# Side-chain replacements in a nanobody against a DUF2147 protein

A phenylalanine in a strongly hydrophobic loop is the most distinctive residue of the site considered here. It belongs to the target, a DUF2147 domain-containing protein from Bacteroidota. The binder is a nanobody (VHH), whose framework carries three variable loops, CDR1, CDR2 and CDR3.

Target sequence: MFLSLYSLFLCLFFQTSNFEGKWVSVDDETGIEKSIISLYVQNDKLYGKIEKLLQDGDKGKVCTNCKGSEKNQPIEGLLILKGLTKDGDSWTDGTILDPANGKEYDCTLTLNGPSKLKVRGFIGFSFLGRTQVWKRLE

Starting nanobody: QVKLEESGGGLVQAGGSLRLSCAASGRTSILRSMGWFRQTPGKERELVAAIILIDGSTHYADSVKGRFTISRDNAKSTVYLQMNSLKPEDTAVYYCAAGGLGRKNQYWGPGTQVTVSS

Co-folded model of the target and the binder:
């Protein structure tokens, strides 16, 4: 009886973060669904990788404007969310790579309910930025 | 590794003008934005104006639109705030701020007092 109660508590500790999983990125100007992003936590940091591009015209694209080891790499499979740290109810203090221009921005993630992810990319200060809302993939 | 220094503050009569300068020194190539904040006693710092260094786009608080203009001289990493039609409500300590990638690349100047007398 006591062992099963302790097993229940241990199973609760292995649940994934409510940020982890697959998300559909959405262009904030057009509303077009652009990609599926896989979010995961590794060594207490949050990362995001482009798993699939959703628009036919984007298939097979490479990051021509990226720098270093990311230059001309396929956009599918590219690590775009890098090294975010948990800060209360959000993940912050990391970066997002925009494959369209090859530039990195400061990034903060927050949840807006269970199925919407607010992705804020900014330059220096958080008020100097843009926010996209990504949708949880079902 | 970035130092900000404001100048140009002082006492001015209502309706007058002042020009603040903020010189950035040190490793200024990492900066992506610069701006001005102000603070009155008992209140939190508020944004006044900001400029994005790569494209020159600007942002202003509603209370200063049309009266204040932020500009820059990229060759010297210097940002200016032209303050026209000053009001007593503009009395505050004005802080230069600069930001780069990540929270550890956020910098503040010591501040300069602006006092607008009626």
């Amino acid at each position: 009886m006591f062992l099963s109660l302790y097993s229940l508590f241990l199973c609760l500790f292995f649940q994934t973060s409510n940020f982890e999983g697959k998300w559909v990125s959405v262009d904030d100007e057009t509303g077009i669904e652009k990609s599926i992003i896989s979010l995961y936590v590794q060594n207490d940091k949050l990362y995001g990788k482009i798993e699939k591009l959703l628009q036919d015209g984007d298939k097979g694209k490479v990051c021509t404007n990226c720098k270093g080891s990311e230059k001309n790499q396929p956009i599918e499979g590219l690590l775009i969310l890098k090294g975010l740290t948990k800060d209360g109810d959000s993940w912050t203090d990391g970066t997002i790579l925009d494959p369209a221009n090859g530039k990195e921005y400061d990034c903060t993630l927050t949840l807006n309910g269970p199925s919407k992810l607010k992705v804020r990319g900014f330059i220096g200060f958080s008020f100097l930025g843009r926010t996209q809302v990504w949708k949880r993939l079902e | 590794q970035v130092k900000l220094e404001e100048s140009g503050g002082g006492l001015v009569q209502a309706g007058g003008s002042l020009r603040l300068s903020c010189a950035a020194s040190g490793r200024t190539s990492i900066l992506r934005s610069m701006g001005w904040f102000r603070q009155t006693p008992g209140k939190e710092r508020e944004l006044v104006a900001a400029i994005i260094l790569i494209d020159g786009s600007t942002h202003y608080a509603d209370s200063v639109k049309g009266r204040f203009t932020i500009s820059r001289d990229n060759a010297k990493s210097t940002v200016y705030l032209q303050m026209n039609s000053l009001k007593p409500e503009d009395t505050a300590v004005y802080y230069c701020a600069a930001g780069g990638l990540g929270r550890k690349n956020q910098y503040w100047g010591p501040g300069t007092q602006v006092t607008v007398s009626s």

Numbering runs sequentially along each chain and follows no antibody scheme, and the phenylalanine is target F125. All structures and outcomes described here come from computational prediction of the interface, and none is measured. Each mutant is made from the baseline, the best design so far, and compared with it. The first baseline is the starting nanobody, which has no reliably predicted position on the target.

## Mutant 1: G99→R/L101→T

With G99→R/L101→T in CDR3, predicted binding is weaker, and the baseline stays. A flexible glycine becomes a long, positively charged residue, while a hydrophobic leucine becomes smaller and more polar. Neither design is placed reliably, so contacts cannot explain the loss.

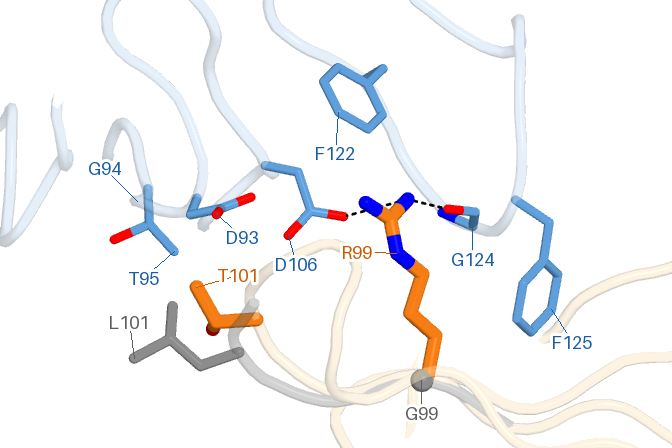
Binder G99→R/L101→T near target D93, T95, D106 and F125, with the old binder laid onto the new pose, old side chains in gray, new ones in orange and target residues in blue. These views use one predicted model apiece and draw its polar contacts as dashes; the discussion ignores those that don't recur across predictions.

## Mutant 2: A98→P

A98→P, at the base of CDR3, is predicted to destabilize the complex and is dropped. Proline restricts the backbone and removes its amide hydrogen, which may disturb the start of the loop. The binding geometry remains uncertain, so this is only an inference.

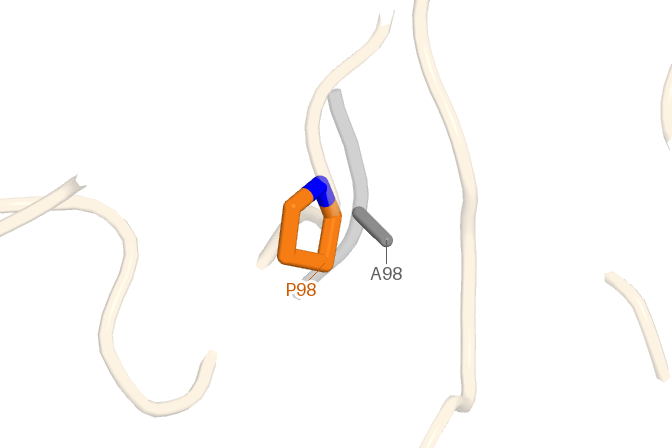
Binder A98→P, with the old binder laid onto the new pose and no target residue close enough to draw.

## Mutant 3: R32→S/I52→F

Combining R32→S in CDR1 with I52→F in CDR2 weakens predicted binding, and neither is kept. One replacement removes a positive charge, and the other puts an aromatic ring in place of a branched aliphatic chain. No dependable contacts emerge, and the two effects cannot be separated.

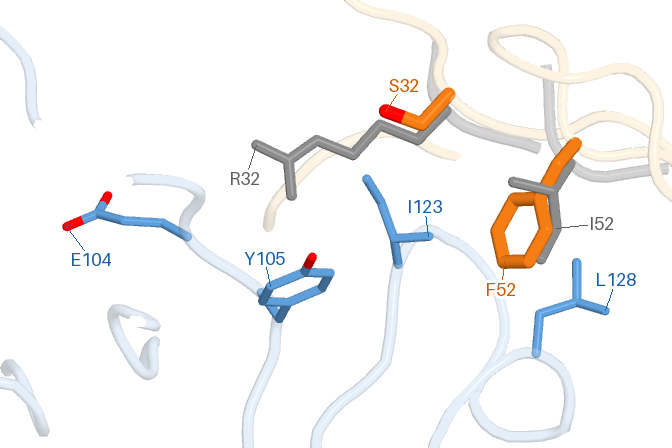
Binder R32→S/I52→F with target E104, Y105, I123 and L128.

## Mutant 4: R103→Y

R103→Y in CDR3 gives weaker predicted binding, so arginine stays. Tyrosine can still form hydrogen bonds, but it lacks arginine's charge and flexibility. The nanobody's placement is too uncertain to show which property matters.

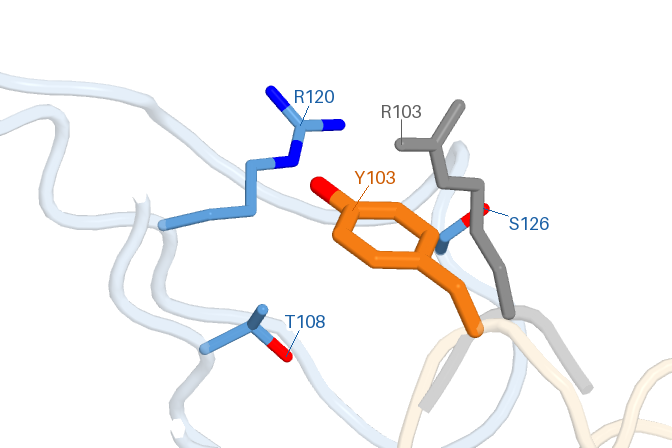
Binder R103→Y near target T108, R120 and S126, with the old binder laid onto the new pose.

## Mutant 5: R32→K

R32→K in CDR1 leaves predicted binding about the same, and the baseline is retained. This mutant does settle into a definable position, with its lysine resting against target I123. Both lysine and arginine carry a positive charge on a hydrocarbon stem, which may be why the exchange makes so little difference.

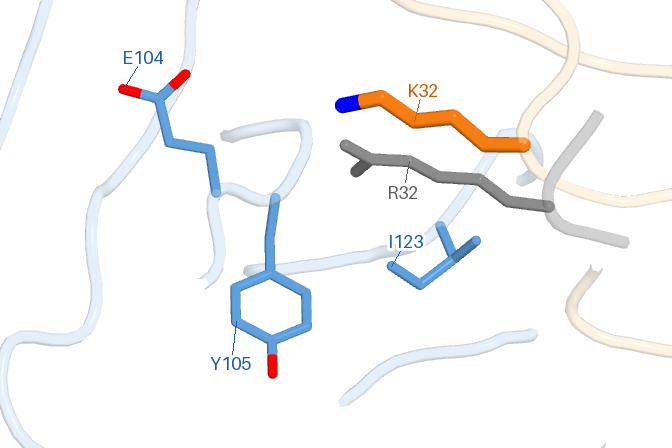
Binder R32→K with target E104, Y105 and I123.

## Mutant 6: R103→F

The CDR3 replacement R103→F is predicted to destabilize the complex and is set aside. There is no trustworthy interface to inspect. Since tyrosine and phenylalanine both fare worse than arginine, a reasonable inference is that this position prefers a flexible, positive side chain to a ring.

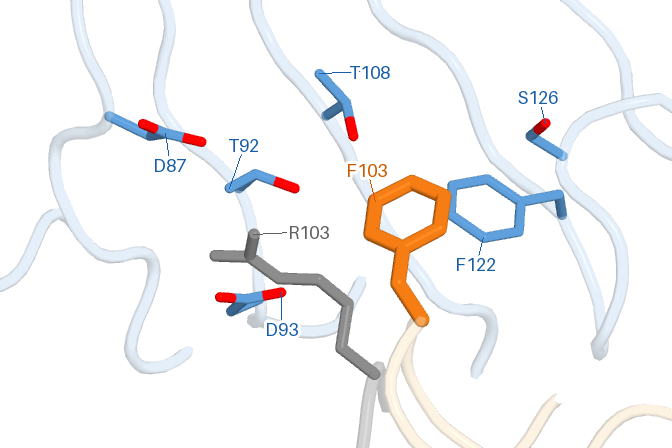
Binder R103→F with target D87, T92, D93, T108, F122 and S126.

## Mutant 7: G100→T

After G100→T in CDR3, predicted binding is weaker, and glycine remains. Glycine allows backbone angles that are difficult for a β-branched residue such as threonine. The loop may need that freedom, although no reliable contacts are available to support the idea.

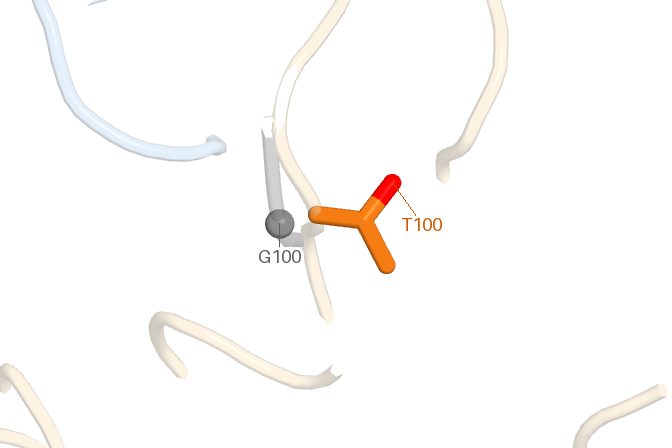
Binder G100→T, with no target residue close enough to draw.

## Mutant 8: G100→S/G102→V

Together, G100→S/G102→V weaken predicted binding and are discarded. Two CDR3 glycines acquire side chains, one polar and one hydrophobic, which probably narrows the range of shapes the loop can take. The complex remains ill defined, and neither replacement can be singled out.

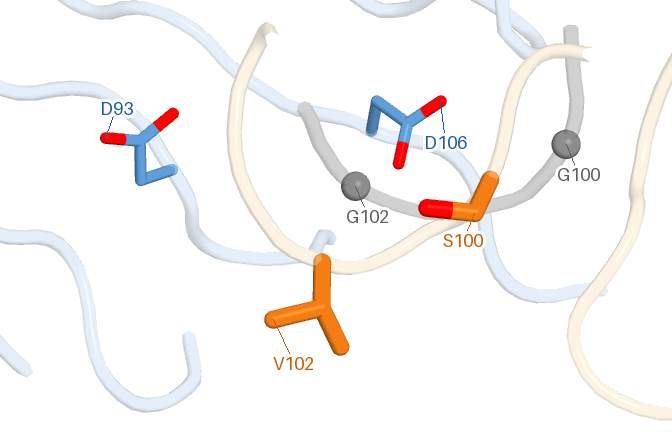
Binder G100→S/G102→V with target D93 and D106.

## Mutant 9: G99→R

On its own, G99→R in CDR3 leaves predicted binding essentially unchanged and is not adopted. The placement is still unresolved, but the comparison with mutant 1 is useful. Because arginine alone is tolerated, the earlier loss probably comes from L101→T, either by itself or in combination with the arginine.

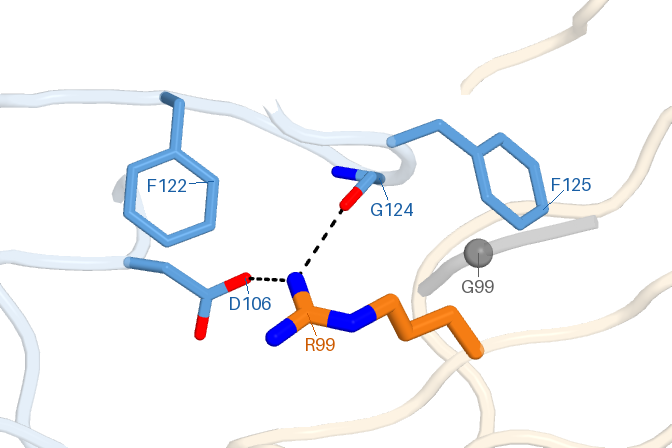
Binder G99→R with target D106, F122, G124 and F125.

## Mutant 10: S33→R/G100→D

S33→R/G100→D is predicted to destabilize the complex, so the baseline holds. A small CDR1 serine becomes large and positive, while a CDR3 glycine becomes negative. Bulk, charge or lost flexibility could each contribute, and the uncertain geometry cannot distinguish them.

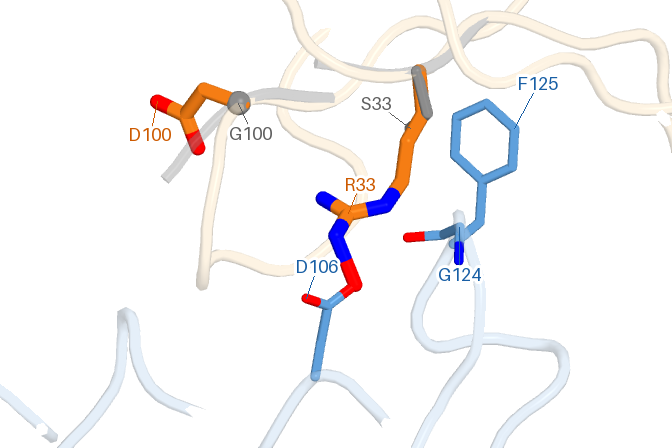
Binder S33→R/G100→D near target D106, G124 and F125, with the old binder laid onto the new pose.

## Mutant 11: G99→L

With G99→L in CDR3, predicted binding is weaker, and the replacement is dropped. No credible contacts account for this. Losing glycine is unlikely to be the whole reason, since arginine is tolerated here, so leucine's branching or lack of polarity may be the difficulty.

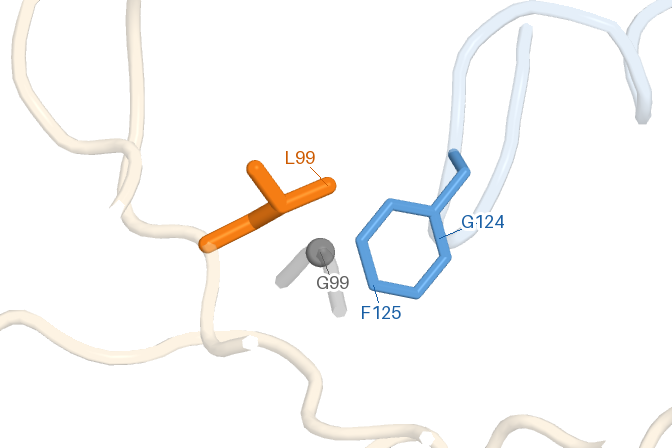
Binder G99→L with target G124 and F125.

## Mutant 12: G99→W/G100→E

The pair G99→W/G100→E weakens predicted binding and is not carried forward. It puts a bulky ring and an acid in place of adjacent CDR3 glycines, and the nanobody still has no settled position. Every mutant so far that alters binder G100 fares worse, though only G100→T tests that position alone.

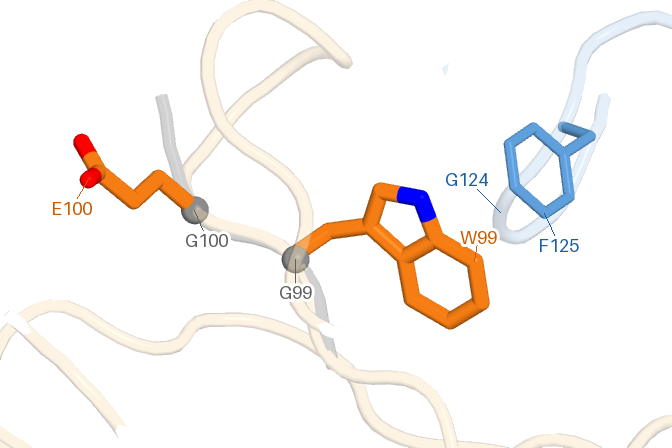
Binder G99→W/G100→E near target G124 and F125, with the old binder laid onto the new pose.

## Mutant 13: L101→F/Q106→D

L101→F/Q106→D in CDR3 is predicted to destabilize the complex, leaving the starting nanobody as the baseline. Leucine gives way to a larger, flatter side chain, and neutral glutamine to a shorter, negative one. Without a dependable arrangement of the two chains, the cause stays open.

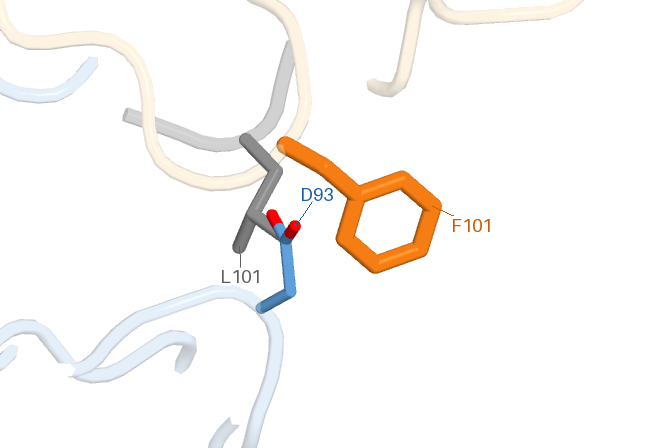
Binder L101→F near target D93, with the old binder laid onto the new pose.

## Mutant 14: I52→V/Q106→R

With I52→V/Q106→R, predicted binding is far stronger, and this mutant becomes the baseline. Where the starting design has no reliable placement, there is now a defined interface. In CDR2, binder V52 lies against target I123. In CDR3, binder R106 forms a salt bridge with target D106, donates a hydrogen bond to the backbone of target G124, and rests against target G124 and F125.

Arginine seems well suited to a spot where an acid adjoins a hydrophobic loop, because it offers a charged tip and a long nonpolar stem. Valine keeps isoleucine's hydrophobic character with one carbon fewer, which may ease the fit. Neither replacement is tested alone, so the credit belongs to the pair.

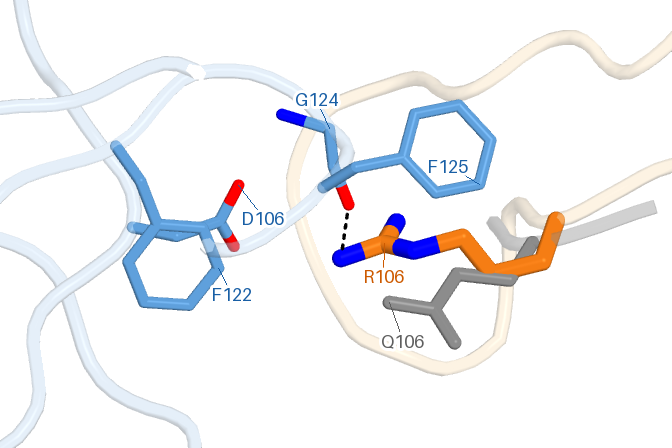
Binder Q106→R with target D106, F122, G124 and F125.

## Mutant 15: I54→W

I54→W in CDR2 is predicted to stabilize the complex and joins the baseline. The isoleucine makes no consistent contact with the target, whereas tryptophan reaches target K103 and I123. Its broad indole ring can cover both an aliphatic side chain and the hydrocarbon part of a lysine, so the gain plausibly comes from burying surface that the smaller residue leaves exposed.

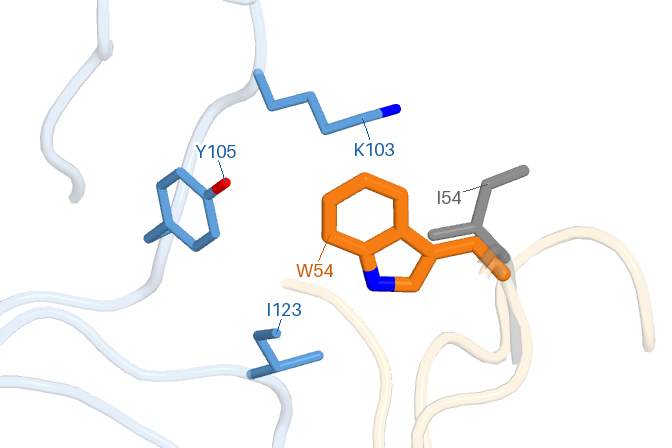
Binder I54→W with target K103, Y105 and I123.

## Mutant 16: G102→L

G102→L in CDR3 strengthens predicted binding and is carried forward. The glycine forms a hydrogen bond to target D106 through its own backbone. Leucine preserves that bond and also nestles against target G94 and T95, so it probably helps by adding close packing to an existing polar anchor.

The weaker predicted binding of mutant 8, with valine here, does not contradict this. Valine is shorter and branches nearer the backbone, and that mutant also carries G100→S on a different baseline.

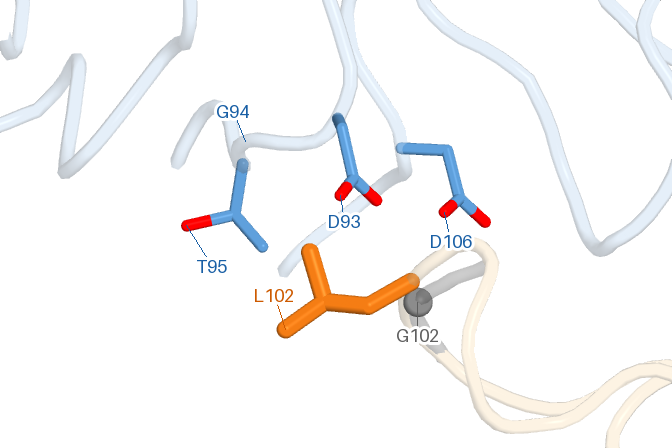
Binder G102→L with target D93, G94, T95 and D106.

## Mutant 17: S33→P

S33→P in CDR1 makes predicted binding far weaker, so serine stays. In the baseline, this serine sits against target I123 and forms a hydrogen bond to its backbone. With proline, the nanobody can no longer be placed reliably. Proline has no hydrogen bond donor and constrains the chain, so the loss may reflect both a missing bond and a distorted loop.

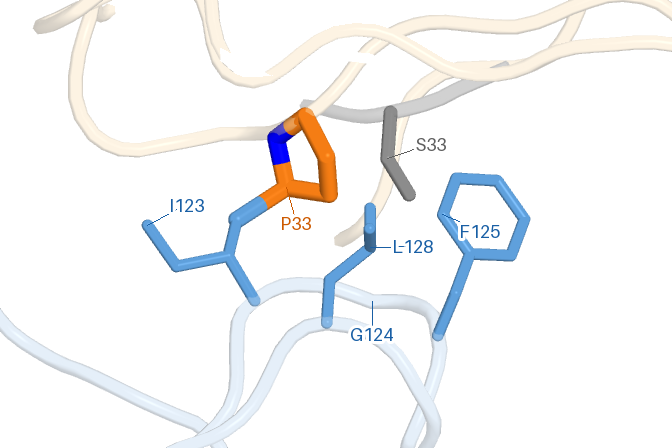
Binder S33→P with target I123, G124, F125 and L128.

## Mutant 18: A50→V

A50→V in CDR2 is predicted to destabilize the complex, and alanine is retained. Both side chains touch target F127 and L128, so the added bulk finds no new partner. Meanwhile, binder S33 loses its close packing against target I123 and meets target F125 instead. The larger valine may shift the target loop relative to the nanobody, disturbing a fit that is already snug.

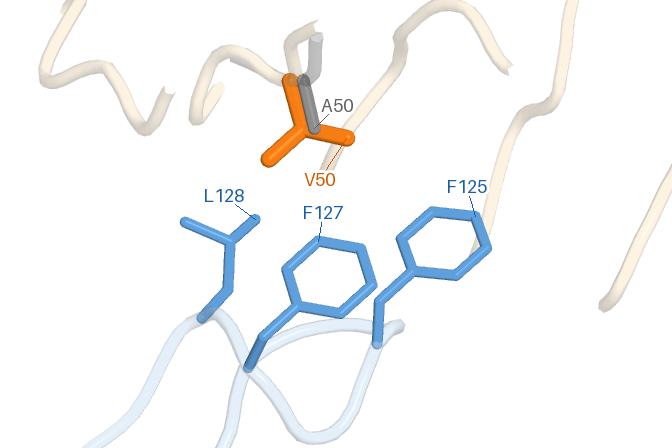
Binder A50→V with target F125, F127 and L128.

## The final design: I52→V/I54→W/G102→L/Q106→R

The best design overall is mutant 16. Its predicted binding is far stronger than that of the starting nanobody, and its interface is modelled with confidence.

Final sequence: QVKLEESGGGLVQAGGSLRLSCAASGRTSILRSMGWFRQTPGKERELVAAIVLWDGSTHYADSVKGRFTISRDNAKSTVYLQMNSLKPEDTAVYYCAAGGLLRKNRYWGPGTQVTVSS

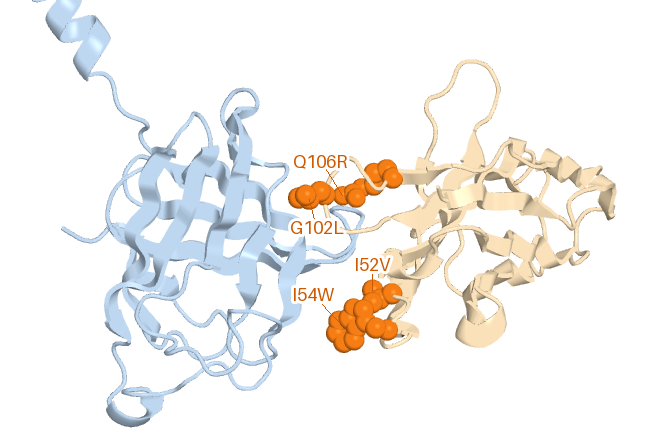
The whole final complex, with the target in pale blue, the binder in pale orange and the side chains that differ from the start as orange spheres.

## What this target wants from a binder

The predictions favor a closely fitted nonpolar surface around the target loop from I123 to L128. Binder R32, S33, V52 and W54 surround target I123, while binder F37, A97 and R106 meet target F125. Binder F37, L47, A50 and H59 cover target F127, and binder A50 and V52 touch target L128. The preferred size depends on position: a large aromatic at binder position 54, but a small alanine at 50. Leucines at binder positions 101 and 102 extend the packing, the first across target T95, E104, Y105 and D106, and the second over target G94 and T95.

Around this surface, the favored design pairs positive side chains with target acids, binder R106 with target D106 and binder R103 with target D87. It also forms hydrogen bonds to the target backbone, from binder R32, S33 and R106 to target E104, I123 and G124, respectively. The evidence for binder R106 comes jointly with that for V52.

On the binder, the predictions argue against proline at 33 or 98, valine at 50, leucine at 99, aromatic rings at 103, replacing G100, and probably threonine at 101. The warnings at 33 and 50 rest on a defined interface, while the others come from the poorly placed starting design and are less certain to transfer.